A binder for this site has to solve two problems at once. The target offers a greasy patch that wants to be buried away from water, and beside it a rim of charged and amide side chains that lose out if they are covered without a polar partner. The target is the citrate lyase acyl carrier protein from bacteria, the subunit that carries the enzyme's prosthetic group. The binder is a nanobody. Every structure and every binding effect described here is computed; none has been measured.

Target: MEILNNAIAGTLESSDAQVQVFPQKGELNIHVESSVMNQYGRQIKLTAENTLKQLGVTEGKLIIIDKGALECTLKARIECAVFRSCGQSETNIPWEVL

Starting nanobody: QVQLVEYGGGSVQAGGYLRLSCVASGSTDSILVTGWYRQAPGKERELVASILSSGELTYADSVKGRFTISRDNAKNTVYLQMNSLKPEDTAVYYCAAFLDTYDSDPYWGQGTQVTVSS

Predicted complex (target, then binder):
């Protein structure tokens, strides 16, 4: 998949994460802000990198604001943001991604 | 590079309102996201509201329905309208901008104090 447009998924609520994605040429550029201990920031970035690799995303900018999300929640937010960014219709969201 | 300057801070009583302005200069066409953050004494800085270059908005739960973020592209200015202010809204408010560059860190303004007295 390719990030073609700006998109957002998730919220700033407790136990959630907000993921913002932007088109950017070159390599992946990931910024993480977390309300939990700094040691989890590396895990958040690793989860993001692995999720993007699984989606076949090699370029783009991500801004991740974590409010203590579980790994599965974070993965789902990244997938949703990427899906919205690639020009897919609001009404044609693959169920296996949600 | 961008420079950000905040205006509109001050002191008000609970239930009052303020409007903050963030004026951007420099490479403003490179801005992807402008956000308002706040930091109260003894607390970590938190995102309050943001606006993407696409116009999409986000709000922290604590301010939903009370605060409104908006943008005037002609003036390179992002506003934060703060209504129904509470003492817990007392903080230094910072404007931050993420640019379309490989520098992953945002640019910050100097901050403006907002004080809400009961």
């Amino acid at each position: 998949m390719e990030i073609l447009n700006n998109a957002i998924a998730g919220t700033l609520e407790s136990s959630d994460a907000q993921v913002q994605v932007f088109p950017q040429k070159g390599e992946l550029n990931i910024h993480v802000e977390s309300s939990v201990m700094n040691q989890y920031g590396r895990q958040i970035k690793l989860t993001a990198e692995n999720t993007l690799k699984q989606l076949g995303v090699t370029e783009g900018k991500l801004i991740i604001i974590d409010k203590g999300a579980l790994e599965c929640t974070l993965k789902a937010r990244i997938e949703c943001a990427v899906f919205r960014s690639c020009g897919q219709s609001e009404t044609n969201i693959p169920w296996e991604v949600l | 590079q961008v420079q950000l300057v905040e205006y509109g801070g001050g002191s008000v009583q609970a239930g009052g309102y303020l409007r903050l302005s963030c004026v951007a200069s420099g490479s403003t066409d490179s801005i992807l996201v402008t956000g308002w953050y706040r930091q109260a004494p003894g607390k970590e800085r938190e995102l309050v509201a943001s606006i993407l270059s696409s116009g999409e908005l986000t709000y922290a739960d604590s301010v939903k329905g009370r605060f409104t973020i908006s943008r005037d592209n002609a003036k390179n200015t992002v506003y934060l309208q703060m209504n129904s202010l509470k003492p817990e809204d007392t903080a230094v408010y910072y404007c931050a901008a993420f640019l379309d560059t490989y520098d992953s860190d945002p640019y910050w303004g100097q901050g403006t104090q907002v004080t809400v007295s009961s």

Numbers run straight along each chain, without an antibody numbering scheme. On the target, I8, L12, F22, I63 and I65 supply the greasy surface, while Q18, Q24, N29, H31, E33 and K61 supply most of the polar one. In the starting model, CDR1 and CDR2 of the nanobody lie mainly over the greasy part, and CDR3 runs along N29, H31 and K61. Each mutant below is compared with the reference, meaning the best design so far.

### L52I, in CDR2

The binder's L52 sits against the target's I8 and F22. Isoleucine is just as greasy and has the same number of carbons, but it branches closer to the backbone. Would L52I tighten or loosen the grip on the target?

Prediction: Tighten it, and by a large margin. I52 becomes part of the reference. It touches the same two residues, I8 and F22, so its own contacts don't explain the gain. The visible difference is at the binder's T58, which now reaches L12 and hydrogen-bonds to Q18; this may account for part of the improvement.

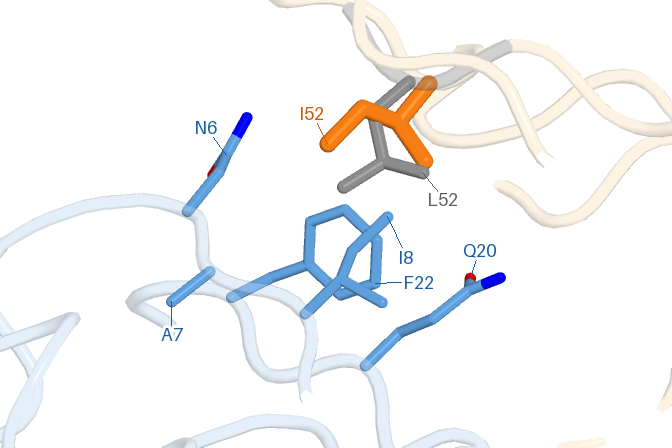
Close-up of L52I, with the old side chain in gray, the new one in orange and target residues including I8, Q20 and F22 in blue. Throughout, dashed lines are the polar contacts of just the one model drawn; the discussion ignores those that don't recur across predictions.

### D103E/S104T, in CDR3

Both residues hold the target through their backbones: D103 hydrogen-bonds to K61, and S104 to H31. The first mutation lengthens an acid by one carbon; the second adds a methyl group to a hydroxyl side chain. Should we expect D103E/S104T to leave binding to the target intact, or change it?

Prediction: Change it, for the better. The gain is plain, and E103 and T104 join the reference. The backbone of E103 now bonds to N29 as well as K61. T104 keeps its backbone bond to H31, adds a hydrogen bond to N29 and rests against H31. Threonine's extra methyl probably helps with that last contact, but the mutations came together, so neither can be given the credit.

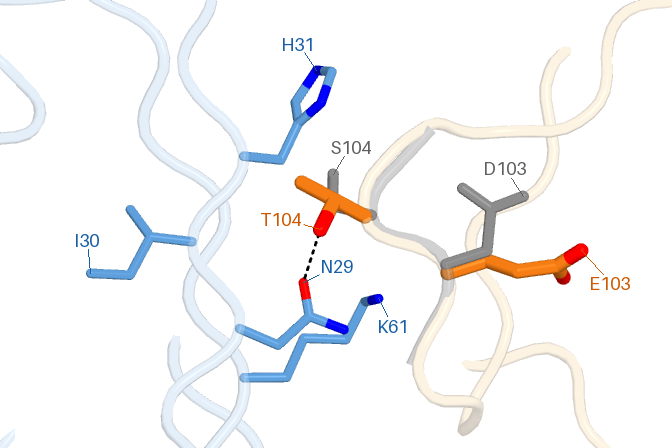
Close-up of D103E/S104T with the target's N29, I30, H31 and K61.

### P106I, in CDR3

P106 lies near the end of the loop and makes only slight contact with the target's H31. Isoleucine would put a larger greasy side chain there. Does the P106I variant represent an improvement in binding to the target?

Prediction: No, a regression, and a large one. The reference keeps P106. I106 merely grazes H31 and E33, while E103 loses its backbone bonds to N29 and K61, and V33 loses I63. The likely reason is that the added greasy bulk finds no greasy partner and costs its neighbors their contacts.

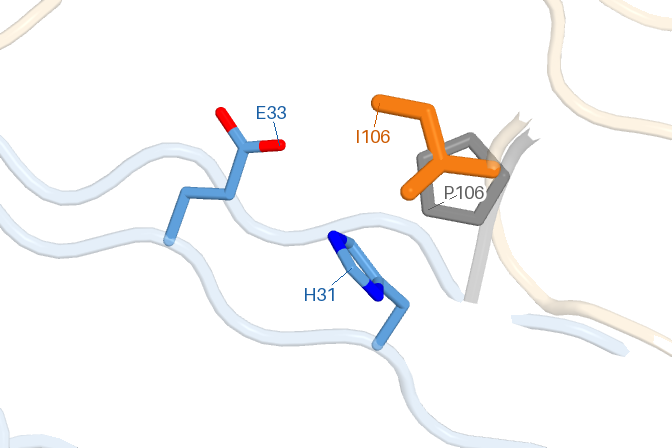
Close-up of P106I with the target's H31 and E33.

### F98L/E103S, in CDR3

F98 lays its aromatic ring against H31 and I63 of the target, and E103 bonds through its backbone to N29 and K61. The mutant replaces the ring with a smaller aliphatic side chain and the acid with a short hydroxyl. Would F98L/E103S tighten or loosen the grip on the target?

Prediction: Loosen it, severely. The reference is unchanged. The model of this mutant is too uncertain for its contacts to be read. Losing the ring's size and aromaticity beside H31 and I63 is a plausible cause, but E103S changed too, and the two effects can't be separated.

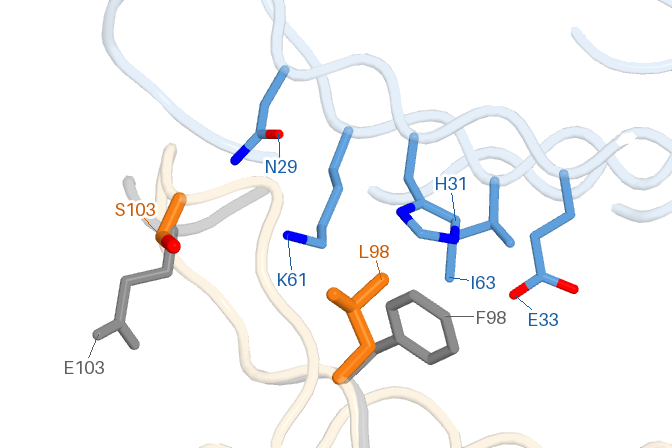
Close-up of F98L/E103S, laid onto the earlier design's pose, with the target's N29, H31, E33, K61 and I63.

### I52A, in CDR2

I52 now covers I8 and F22. Alanine is still nonpolar but much smaller. Should we expect I52A to leave binding to the target intact, or change it?

Prediction: Change it, for the worse. I52 stays in the reference. A52 makes no lasting contact with the target, probably because its side chain is too small to fill the space. Nearby, S53 loses its hydrogen bond to N6 and T58 loses its bond to Q18. P106 gains contact with H31, which evidently doesn't compensate.

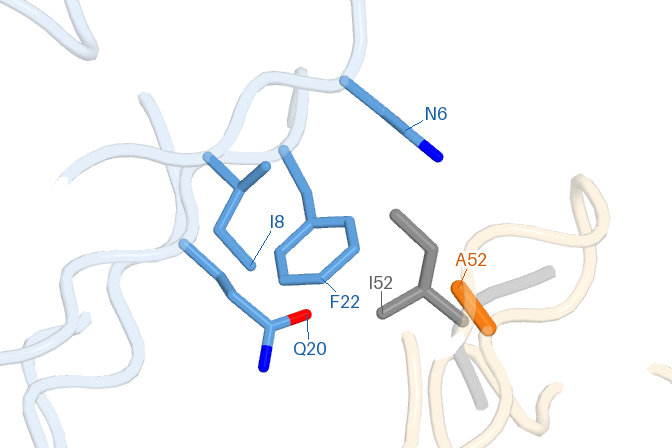
Close-up of I52A with the target's N6, I8, Q20 and F22.

### D100R, in CDR3

D100 hydrogen-bonds to the target's Q24. Arginine is much longer and reverses the charge. Does the D100R variant represent an improvement in binding to the target?

Prediction: No, a regression, and a large one. D100 remains in the reference. R100 only skims P23 and Q24, and contacts are lost elsewhere: L47 with I65, and I52 with I8. A long positive side chain is probably a poor replacement for a short negative one at this spot.

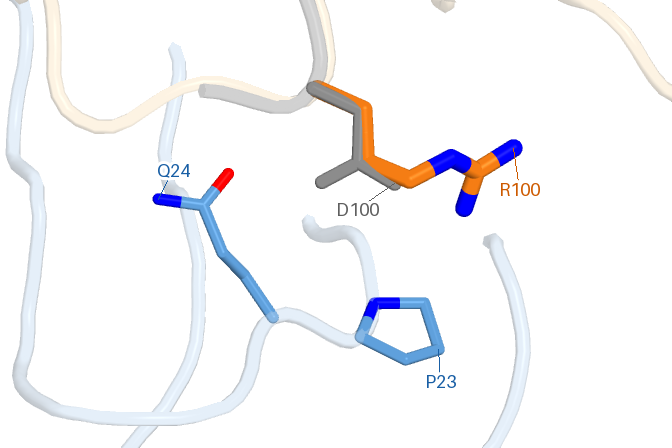
Close-up of D100R with the target's P23 and Q24.

### T104Y, in CDR3

In the reference, T104 hydrogen-bonds to N29, bonds to H31 through its backbone and rests against H31. Tyrosine keeps a hydroxyl but puts it on a large aromatic ring. Would T104Y tighten or loosen the grip on the target?

Prediction: Loosen it. T104 is retained. Y104 keeps only the backbone bond to H31. The binder's Y102 trades its backbone bond to N29 for contacts with Q24 and E27 and a bond to the backbone of K25, while V33 loses I63. Tyrosine is probably too bulky to take over threonine's compact set of contacts.

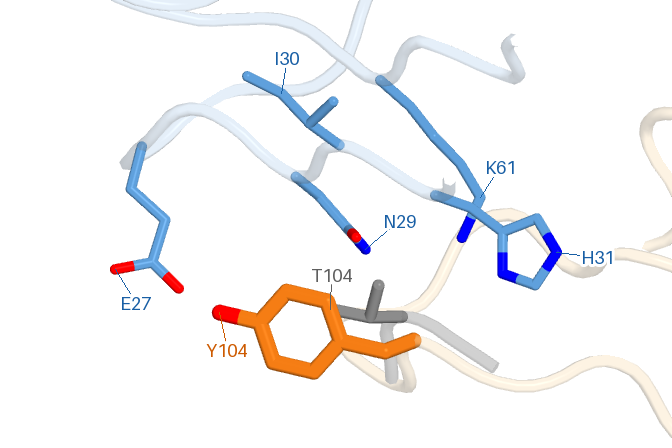
Close-up of T104Y with the target's E27, N29, I30, H31 and K61.

### Y102L, in CDR3

Y102 holds N29 through its backbone. Leucine removes both the ring and the hydroxyl. Should we expect Y102L to leave binding to the target intact, or change it?

Prediction: Leave it intact. With no gain to carry forward, the reference keeps Y102. L102 makes the same backbone bond to N29, and T101 adds a backbone bond to K61. Since the backbone makes the contact at 102, the side chain's identity probably matters little here.

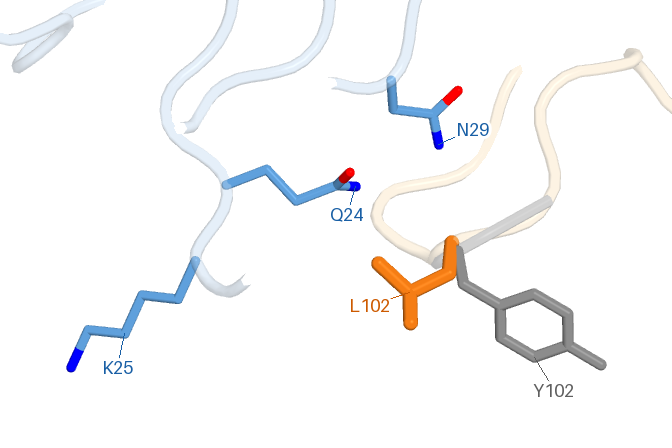
Close-up of Y102L with the target's Q24, K25 and N29.

### I52L/S54T, in CDR2

I52 covers I8 and F22, and S54 hydrogen-bonds to N6. The mutant restores the original leucine at 52 and gives residue 54 an extra methyl. Does the I52L/S54T variant represent an improvement in binding to the target?

Prediction: No; binding is neither better nor worse, so the reference stands. L52 touches I8 and F22, and T54 still bonds to N6, though S53 loses its bond to N6 and V33 its contact with I63. The result sits awkwardly beside the large gain expected from L52I. Perhaps S54T compensates, or perhaps isoleucine's advantage shrinks once E103 and T104 are present; the contacts don't settle it.

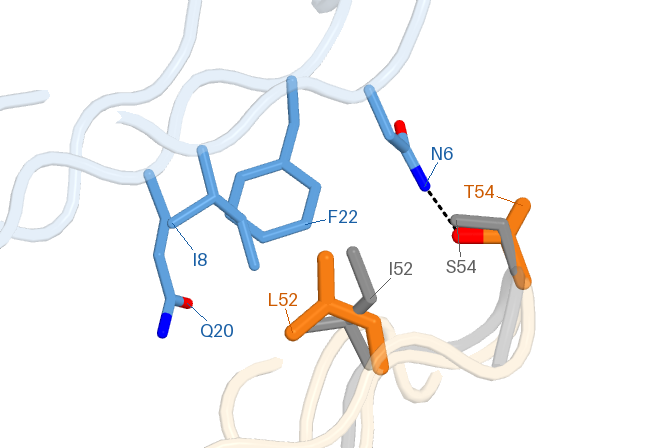
Close-up of I52L/S54T with the target's N6, I8, Q20 and F22.

### E56D/D105N, in CDR2 and CDR3

E56 lies against I8, and D105 hydrogen-bonds to H31. One mutation shortens an acid, and the other turns an acid into a neutral amide. Would E56D/D105N tighten or loosen the grip on the target?

Prediction: Loosen it. The reference keeps both acids. D56 hardly reaches I8, as its shorter side chain might suggest, and N105 has only a passing contact with H31. L47 also loses I65, and S53 and S54 lose N6. The share of the harm due to each mutation is unknown.

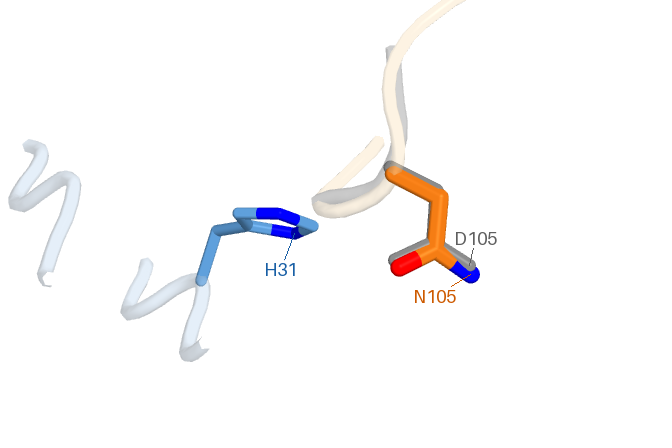
Close-up of D105N with the target's H31.

### F98L/T101V, in CDR3

F98 covers H31 and I63, while T101 bonds through its backbone to Q24 and N29. Valine is close to threonine in size but has no hydroxyl. Should we expect F98L/T101V to leave binding to the target intact, or change it?

Prediction: Change it, for the worse, and by a large margin. F98 and T101 stay. No trustworthy arrangement emerges from the model, so there are no new contacts to compare. Loss of the aromatic ring is again a reasonable suspect, but T101V can't be cleared.

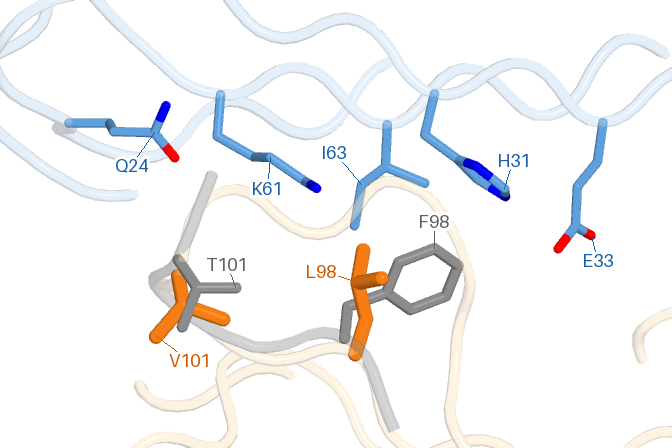
Close-up of F98L/T101V with the target's Q24, H31, E33, K61 and I63.

### S53T/Y102H, in CDR2 and CDR3

S53 hydrogen-bonds to N6, and Y102 holds N29 through its backbone. Threonine keeps the hydroxyl; histidine is a smaller aromatic than tyrosine. Does the S53T/Y102H variant represent an improvement in binding to the target?

Prediction: No; binding is neither better nor worse, and the reference is unchanged. T53 and H102 keep the bonds of the residues they replace, which fits the result. D100 loses its bond to Q24 and T101 its backbone bond to N29, with no net cost expected.

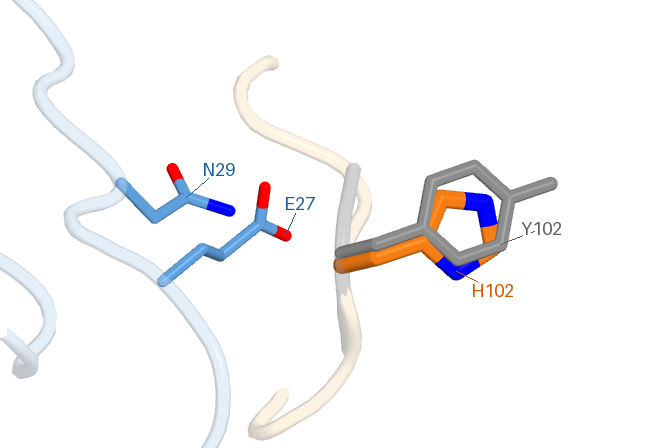
Close-up of Y102H with the target's E27 and N29.

### L32S, in CDR1

L32 lies over F22 and the side chain of K61. Serine is smaller and polar. Would L32S tighten or loosen the grip on the target?

Prediction: Loosen it, severely. L32 stays. The modelled placement is too uncertain to yield contacts. The likely reason is that a small hydroxyl side chain can't replace leucine's greasy surface against F22.

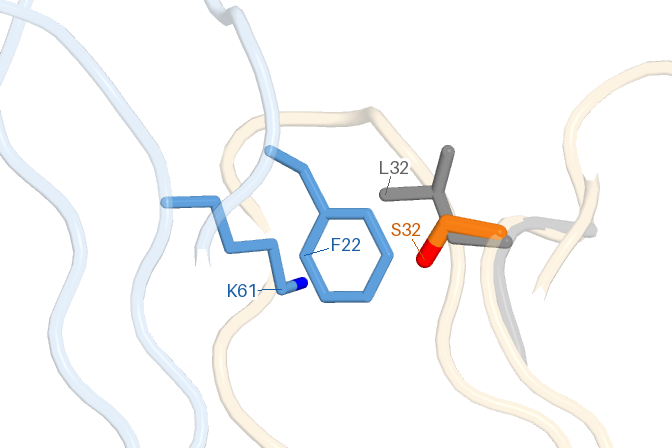
Close-up of L32S with the target's F22 and K61.

### Y102H/E103Q, in CDR3

Y102 holds N29 through its backbone, and E103 holds N29 and K61 the same way. Glutamine matches glutamate in size but carries no charge. Should we expect Y102H/E103Q to leave binding to the target intact, or change it?

Prediction: Leave it intact. The reference doesn't move. H102 keeps the bond to N29 and gains contact and a hydrogen bond with E27. Q103 keeps K61 but loses N29, and backbone bonds from T101 to N29 and from T104 to H31 disappear. Gains and losses may simply offset each other.

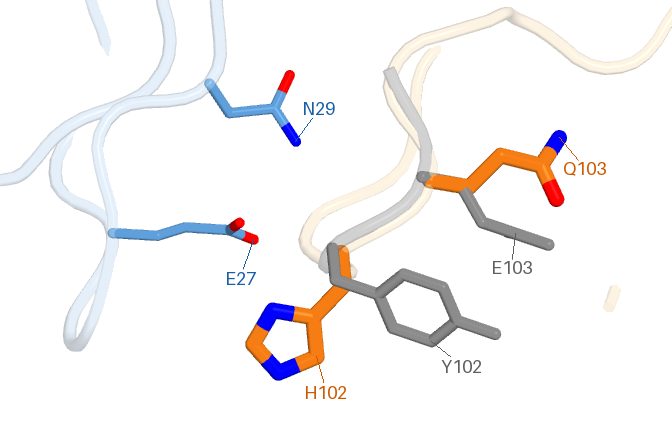
Close-up of Y102H/E103Q with the target's E27 and N29.

### V33L, in CDR1

V33 touches F22 and I63. Leucine is one carbon larger and equally at home on a greasy surface. Does the V33L variant represent an improvement in binding to the target?

Prediction: No; binding is neither better nor worse, and V33 remains. L33 meets the same two residues, as its similar character would suggest. I52 loses I8, and T58 loses both L12 and Q18, without an expected net penalty.

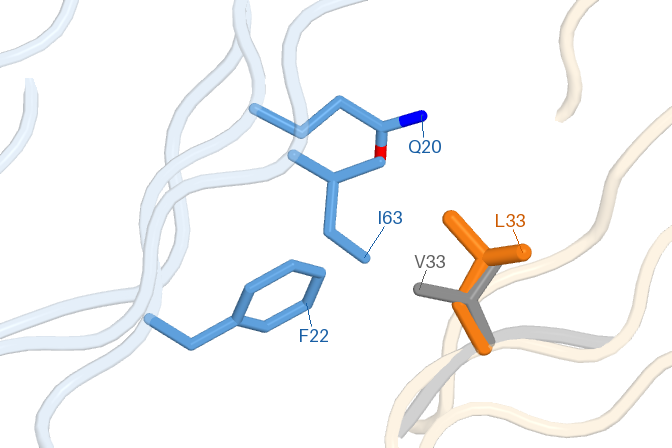
Close-up of V33L with the target's Q20, F22 and I63.

### L32W, in CDR1

L32 covers F22 and K61. Tryptophan offers a much larger aromatic surface. Would L32W tighten or loosen the grip on the target?

Prediction: Loosen it, severely. The reference keeps L32. No reliable contacts can be read from the model. Tryptophan is probably too large for the space that leucine occupies.

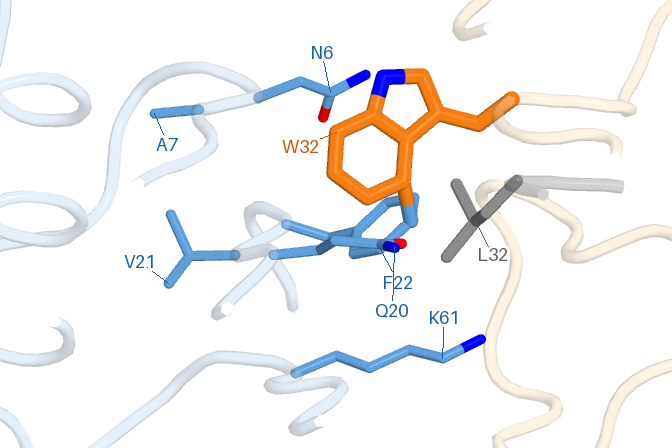
Close-up of L32W with target residues including Q20, F22 and K61.

### Y102K/T104D, in CDR3

Y102 holds N29 through its backbone; T104 bonds to N29 and H31 and rests against H31. The mutant introduces a positive charge at 102 and a negative one at 104. Should we expect Y102K/T104D to leave binding to the target intact, or change it?

Prediction: Change it, for the worse. The reference stands. K102 keeps its backbone bond to N29. D104 keeps the backbone bond to H31 but loses the bond to N29 and the contact with H31's side. Losing threonine's methyl may contribute, though Y102K isn't tested alone.

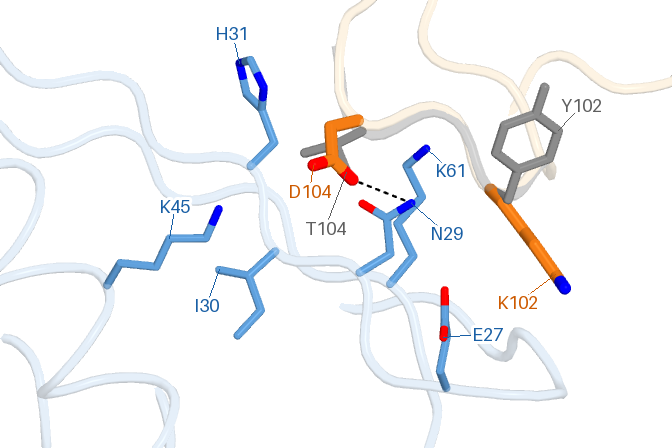
Close-up of Y102K/T104D with target residues including E27, N29, H31 and K61.

### T101E/Y102N, in CDR3

T101 bonds through its backbone to Q24 and N29, and Y102 to N29. The mutant adds a negative charge at 101 and a small amide at 102. Does the T101E/Y102N variant represent an improvement in binding to the target?

Prediction: No, a regression. Neither mutation is adopted. Yet E101 and N102 keep every one of those backbone bonds, and P106 even gains contact with H31. The contacts don't explain the loss.

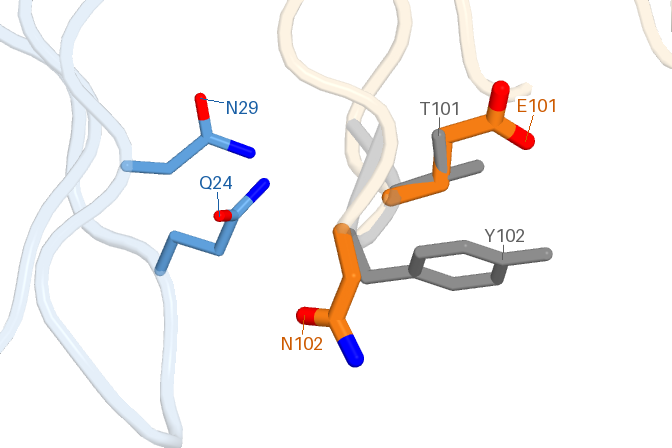
Close-up of T101E/Y102N with the target's Q24 and N29.

### L32S/S53E, in CDR1 and CDR2

L32 covers F22 and K61, and S53 hydrogen-bonds to N6. The mutant puts serine at 32 and a longer, negative side chain at 53. Would L32S/S53E tighten or loosen the grip on the target?

Prediction: Loosen it, severely. The reference is unchanged. The model gives no dependable contacts. L32S alone is already expected to do this much damage, so the pair reveals little about S53E.

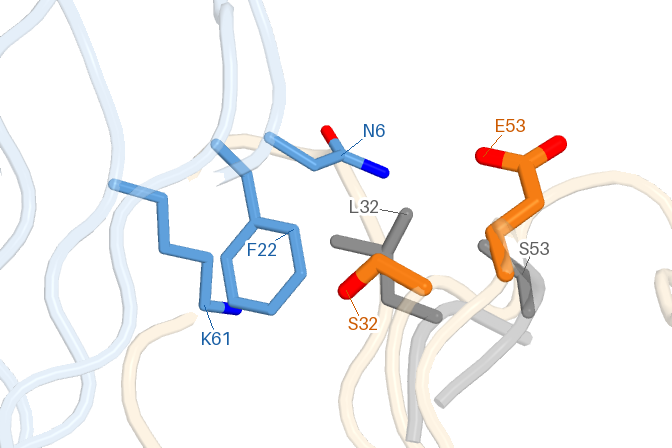
Close-up of L32S/S53E with the target's N6, F22 and K61.

### The design that stands

The best design overall is the starting nanobody with L52I/D103E/S104T. It is predicted to bind far better than the start, and its interface is modelled with confidence.

Final nanobody: QVQLVEYGGGSVQAGGYLRLSCVASGSTDSILVTGWYRQAPGKERELVASIISSGELTYADSVKGRFTISRDNAKNTVYLQMNSLKPEDTAVYYCAAFLDTYETDPYWGQGTQVTVSS

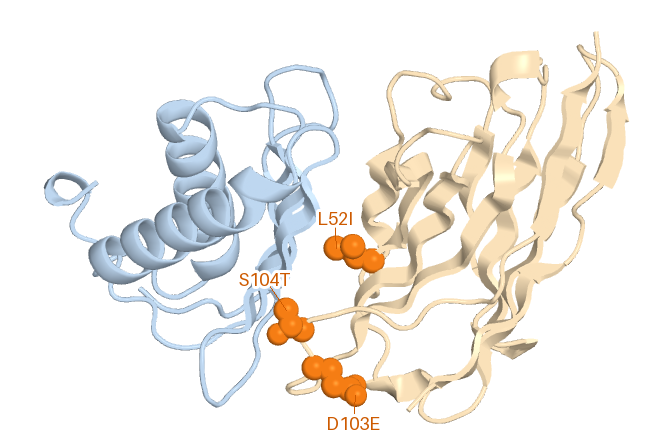
The whole final complex, with the target in pale blue, the binder in pale orange and the side chains that differ from the start as orange spheres.

### What this target wants from a binder

The predictions favor a greasy core of medium-sized side chains facing I8, F22 and I63. Position 32 looks the strictest: leucine is favored, while serine is too small and polar and tryptophan probably too large. Position 52 wants isoleucine or perhaps leucine, but not alanine. Position 33 accepts valine or leucine. At 98, phenylalanine is the safe choice beside H31 and I63, although leucine was only tried alongside other mutations.

Along the polar rim, the predictions favor a compact threonine at 104, where it can serve both N29 and H31; tyrosine is expected to be worse there, and aspartate is too in its one pairing. Position 100 should keep its aspartate rather than take arginine. Its bond to Q24 may not be essential, since S53T/Y102H loses it at no expected cost. Keeping the acids at 56 and 105 is prudent, though they were only changed together. Position 103 tolerates glutamine in one pairing, so its charge may matter less than its backbone contacts.

Position 102 is the most forgiving: leucine alone is neutral, and histidine is neutral in both its pairings. It is a natural place to vary other properties of the nanobody. At 53 and 54, a small hydroxyl side chain suits N6, and threonine appears acceptable at either.

What to avoid is bulk at 32, 104 and 106, polarity at 32, and a reversed charge at 100. One weakness remains untested: the binder's D61 sits close to the target's E13, and the two negative charges should repel.